# Designing a nanobody against a DNA methyltransferase repair protein

The target is methylated-DNA--protein-cysteine methyltransferase from Actinomycetes.

Target sequence: MTAERVIDSPLGRLLLTATDRGVSAVSFEADLDVPRDADRSSPQRDCAPSSGQHPSAAHHLERAEAELAEFFAGERRGFTVPLAPPATTELRRAVHNHLAQIPYGTTRTYTQVADSVGRPRATRAIGSACGSNPLPILVPCHRVLRADGSLGGYRGGLEAKRMLLDLESGR

Starting nanobody, numbered sequentially along the chain: QVQLQESGGGLVQPGGSLRLSCAASGSISGKYLMGWYRQAPGKQREPVAISFTRGSTWYAEPVKGRFTISRDNAQNKVYLQMNSLKPEDTAVYYCWLFLLGPAKSSWGQGTQVTVSS

All structures and outcomes here are computed predictions, and none has been measured in an experiment.

## Mutant 1: L33Y

Replacing L33 in the binder's CDR1 with tyrosine puts the mutant far behind the starting design in the prediction. Leucine packs against target A73, whereas the tyrosine mutant has no reliable modelled pose. The larger, hydroxyl-bearing ring may not fit this nonpolar spot. The starting design remains the running best.

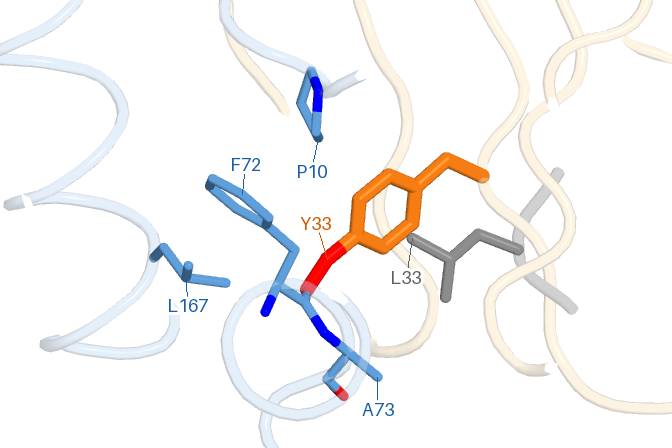
L33Y near target P10, F72, A73 and L167, with the old side chain gray, the new one orange and target residues blue. Here and below, any dashes link polar atoms that lie close in one sampled model; some don't hold up in repeat predictions, and the text doesn't count them.

## Mutant 2: A103L

With A103L in CDR3, the mutant comes out ahead and becomes the running best. Alanine reaches only target E65, while leucine also meets I7 and A69, spanning a strand and a helix. The longer hydrocarbon probably fills space that alanine leaves empty. Its neighbours adjust: binder F98 and L100 give up target A69 and gain P10 and F72, respectively.

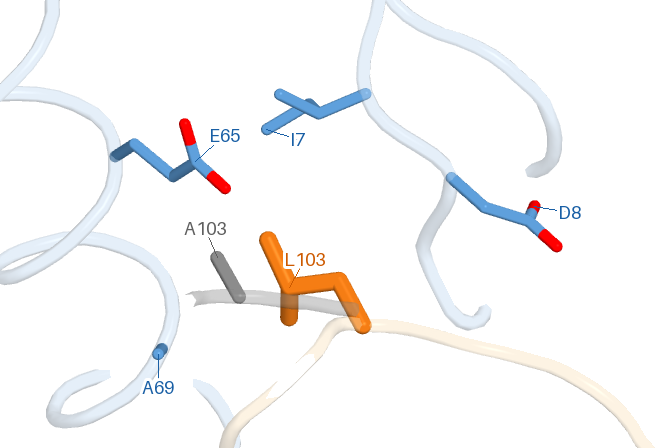
A103L beside target I7, D8, E65 and A69.

## Mutant 3: K31R, Y59L and L100F

These replacements, one in each CDR, come out behind the running best and are dropped. Binder R31 keeps lysine's salt bridge to target E75, and F100 lies against target F72 and A73 as leucine does. Binder L59 loses only a glancing contact with target R162, and T53 stops packing against target A73. Such small changes do not identify a cause.

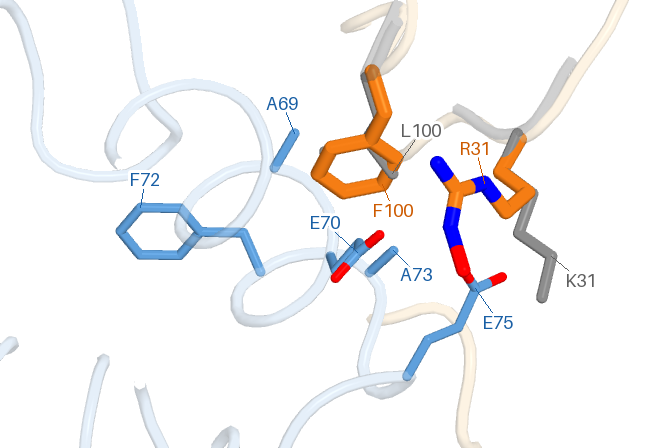
L100F and K31R with target A69, E70, F72, A73 and E75.

## Mutant 4: T53P, S56N and W58F

The prediction places this CDR2 triple mutant far ahead, making it the running best. Binder P53 still rests on target A73, although it cannot make threonine's backbone hydrogen bond. Binder N56 keeps serine's contact with target G170 and adds hydrogen bonds to the backbone of D166 and L167. The smaller ring of F58 retains target R162, M163 and D166, and binder P47 takes up the contact with E159.

Asparagine's amide suits exposed backbone groups near a helix end, and proline may stiffen the loop. Since the replacements arrive together, none can take the credit alone.

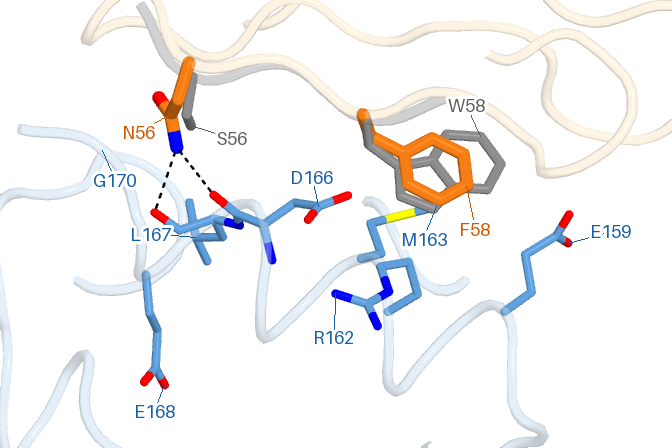
W58F and S56N with target E159, R162, M163, D166, L167, E168 and G170.

## Mutant 5: F98V

F98V in CDR3 comes out about level, so the running best stands. Phenylalanine covers target D8, S9 and P10, while the shorter valine makes no lasting contact. Elsewhere, binder F52 reaches target P10, S105 forms a backbone hydrogen bond with D8, and E61 forms a salt bridge with R162. These gains may offset the loss, and the ring appears dispensable.

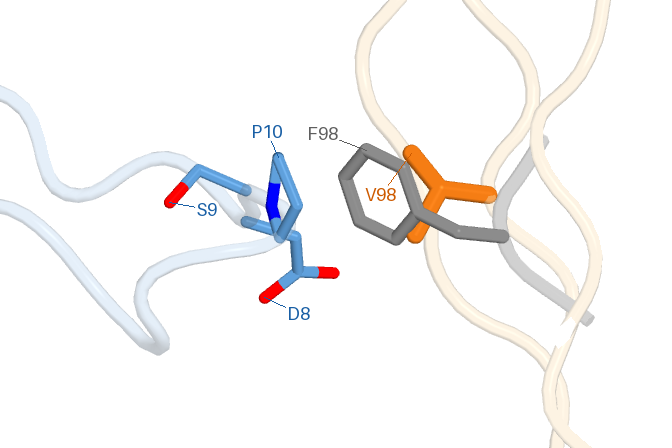
F98V beside target D8, S9 and P10.

## Mutant 6: T57A, Y59H and L103Q

This combination falls behind in the prediction and is set aside. Binder positions 57 and 59 in CDR2 only graze the target before and after. In CDR3, Q103 keeps target I7 and E65 and hydrogen-bonds to the E65 backbone, but loses A69. A polar amide may suit this site less well than leucine, though the other replacements could contribute.

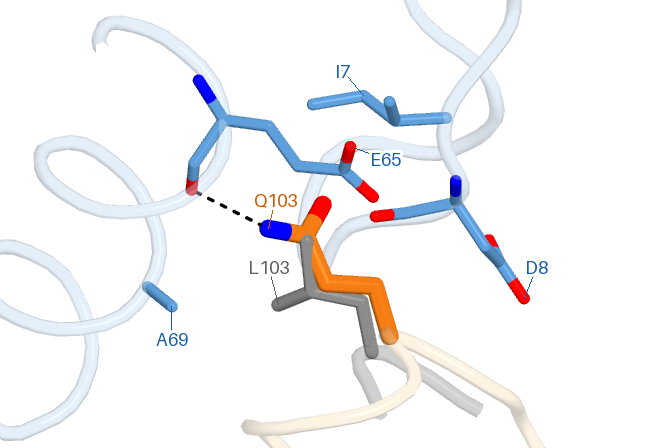
L103Q with target I7, D8, E65 and A69.

## Mutant 7: G101R

G101R in CDR3 comes out ahead and is carried forward in the running best. Neither glycine nor arginine makes a stable contact with the target. The gains lie in CDR2, where binder F52 meets target D166, and R54 hydrogen-bonds to target Y104 and the L167 backbone. An indirect effect on loop shape is possible, but the contacts do not show how it would arise.

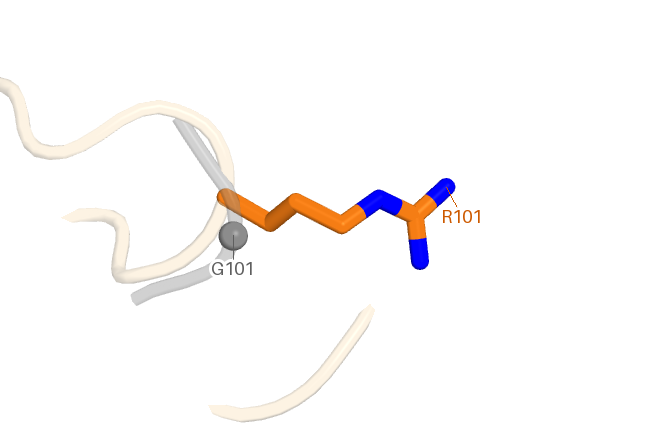
G101R, with no target residue close enough to be drawn.

## Mutant 8: F98R

Arginine at binder position 98 leaves the mutant far behind, and the running best keeps phenylalanine. The ring lies over target D8, S9 and P10, but with arginine the complex cannot be placed with confidence. Because valine is tolerated, lost packing alone is an unlikely explanation. Accommodating a long, charged side chain is probably the difficulty, even with acidic D8 nearby.

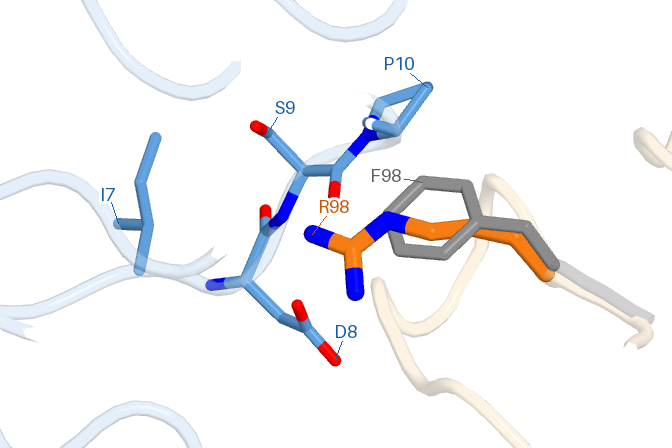
F98R overlaid on the earlier design's pose, with target I7, D8, S9 and P10.

## Mutant 9: G55I

The CDR2 replacement G55I comes out behind and is not kept. Isoleucine adds packing against target L167, where glycine has no persistent contact. However, binder L33, P47 and F52 lose their contacts with target P10, E159 and D166, respectively. Glycine may permit a backbone shape that branched isoleucine resists, so the added contact could come at the expense of the wider fit.

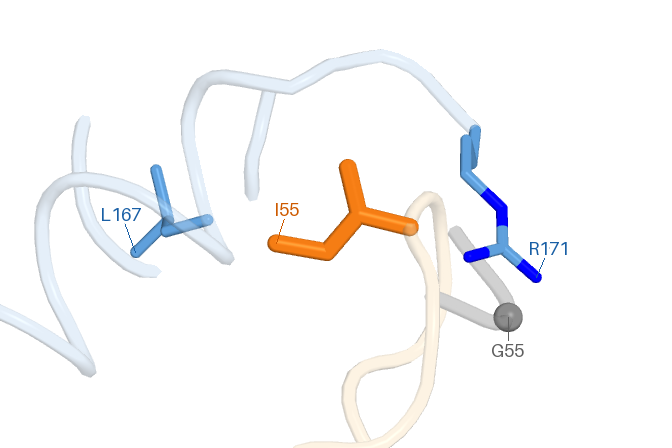
G55I near target L167 and R171.

## Mutant 10: L33I, N56I and F98M

Together, these replacements roughly tie with the running best, which stays unchanged. Binder I33 contacts target F72 in place of P10, and M98 covers the same target residues as phenylalanine. Binder I56 exchanges asparagine's hydrogen bonds for packing against target L167 and keeps G170. In this combination, nonpolar contact seems able to stand in for those bonds.

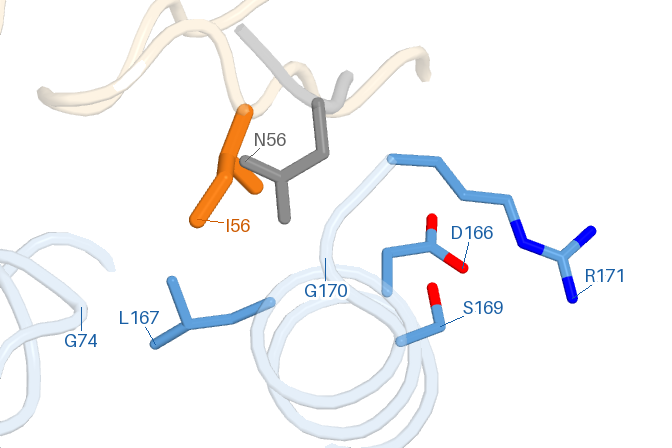
N56I with target G74, D166, L167, S169, G170 and R171.

## Mutant 11: F98L

The prediction shows little difference for F98L, so the running best is retained. Leucine keeps target D8 and S9 but loses P10, whose backbone gains a hydrogen bond from binder Y37. Like valine, leucine suggests that this position accepts nonpolar side chains of different sizes.

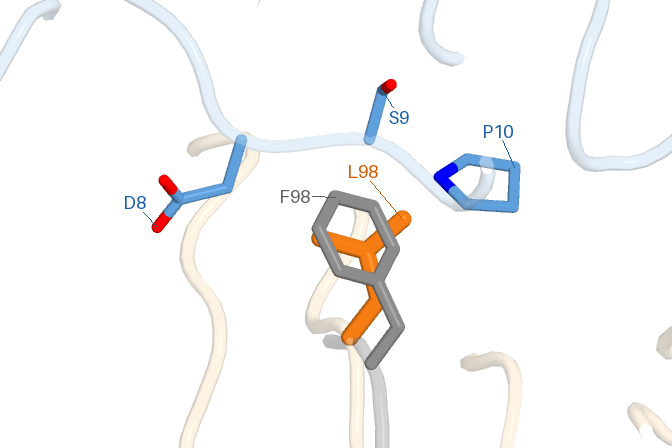
F98L beside target D8, S9 and P10.

## Mutant 12: R54L

R54L in CDR2 finishes about even and is not adopted. Arginine packs against target G74 and hydrogen-bonds to Y104 and the L167 backbone, but sits near the like charge of target R77. Leucine keeps G74 and adds target R171. Relief from repulsion may balance the lost hydrogen bonds.

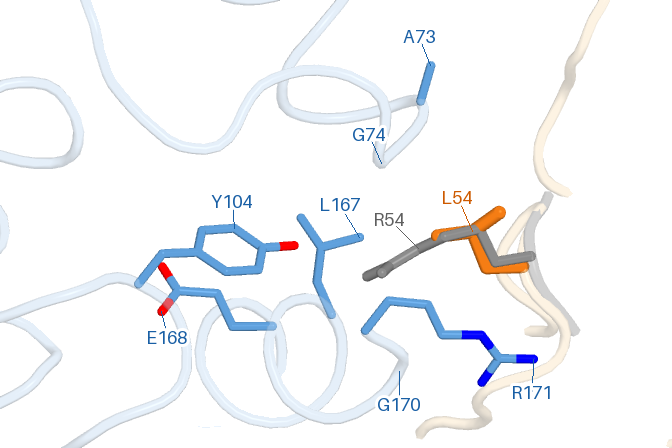
R54L with target A73, G74, Y104, L167, E168, G170 and R171.

## Mutant 13: F52L, R54L and F58R

This CDR2 mutant comes out far behind, leaving the running best in place. Binder L52 keeps target D166 but loses L167, and L54 lies against target G74 and G170. Binder R58 forms salt bridges with target E159 and D166, yet brings positive charge close to R162 and against nonpolar M163.

Since R54L alone changes little, the likelier cause is the loss of one or both aromatic rings. The new salt bridges do not rescue the combination.

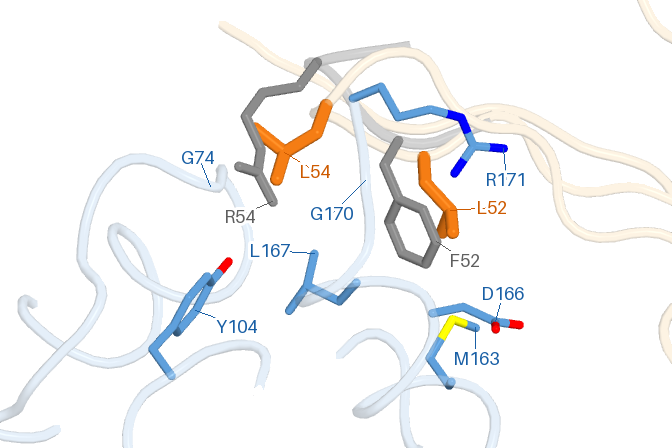
R54L and F52L with target G74, Y104, M163, D166, L167, G170 and R171.

## Mutant 14: R54G, L103M and K104P

These replacements trail the running best in the prediction and are discarded. Binder G54 loses all of arginine's contacts. Binder M103 keeps target A69 but trades I7 and E65 for F72, while position 104 only brushes target D8 with either side chain. Lost packing or a proline-constrained CDR3 could be responsible, but the effects cannot be separated.

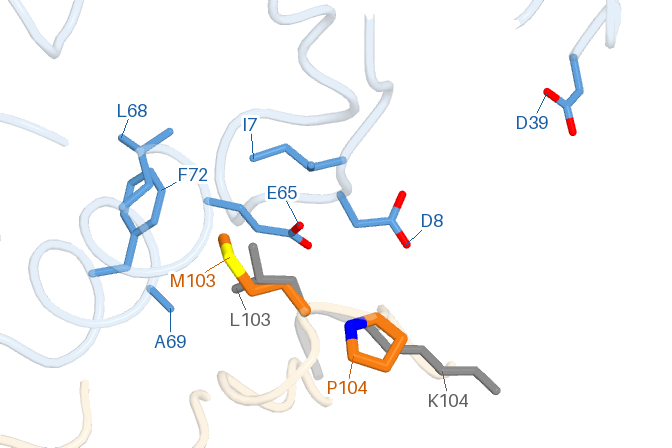
L103M and K104P with target I7, D8, D39, E65, L68, A69 and F72.

## Mutant 15: K31R, L33I and N56T

The mutant carrying these replacements comes out behind, and the running best holds. Binder R31 preserves the salt bridge to target E75, but I33 only skims target P10 and F72, where leucine packs against P10. Binder T56 contacts target L167 and G170 without asparagine's hydrogen bonds. Mutant 10 tolerates both L33I and the loss of those bonds, so neither clearly explains the result.

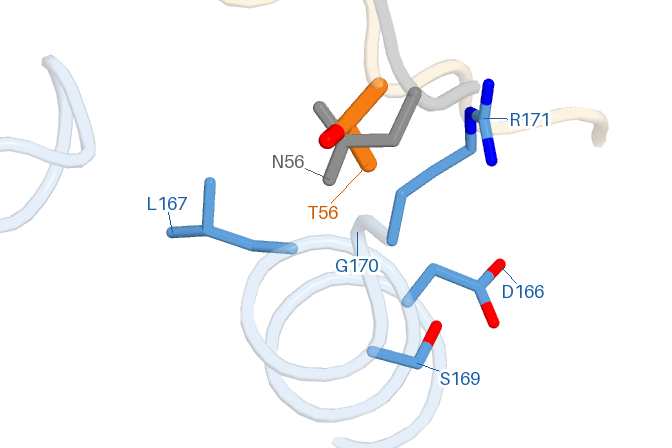
N56T with target D166, L167, S169, G170 and R171.

## The final design

Mutant 7 is the best overall. It carries T53P, S56N, W58F, G101R and A103L, and comes out far ahead of the starting design, with a confidently predicted interface.

Final sequence: QVQLQESGGGLVQPGGSLRLSCAASGSISGKYLMGWYRQAPGKQREPVAISFPRGNTFYAEPVKGRFTISRDNAQNKVYLQMNSLKPEDTAVYYCWLFLLRPLKSSWGQGTQVTVSS

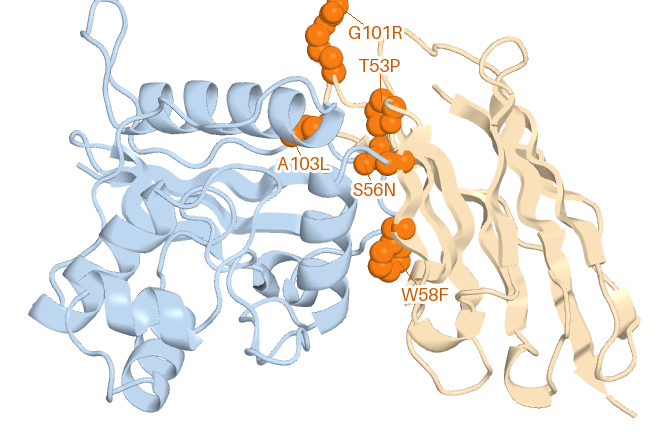
The whole final complex, with the target pale blue, the binder pale orange and side chains that differ from the start as orange spheres.

## What this target wants from a binder

The predictions favor nonpolar coverage of two target helices and the strand and loop around P10. In CDR3, leucine at 103 bridges target I7, E65 and A69, while L100 covers F72 and A73. Position 98 accepts phenylalanine, leucine or valine. Arginine at 101 is favored over glycine without a direct contact to explain it.

In CDR2, the favored arrangement places aromatic F52 and F58 along the target helix from R162 to L167, with P53 against A73 and N56 bonding to the backbone. The evidence supports these residues as groups. Position 54 accepts arginine or leucine, and in CDR1, K31 supplies a salt bridge to target E75.

The predictions argue against tyrosine at binder position 33, arginine at 98, isoleucine in place of G55, and the combination that removes both F52 and F58. Extra hydrogen bonds or salt bridges do not by themselves ensure a better predicted design.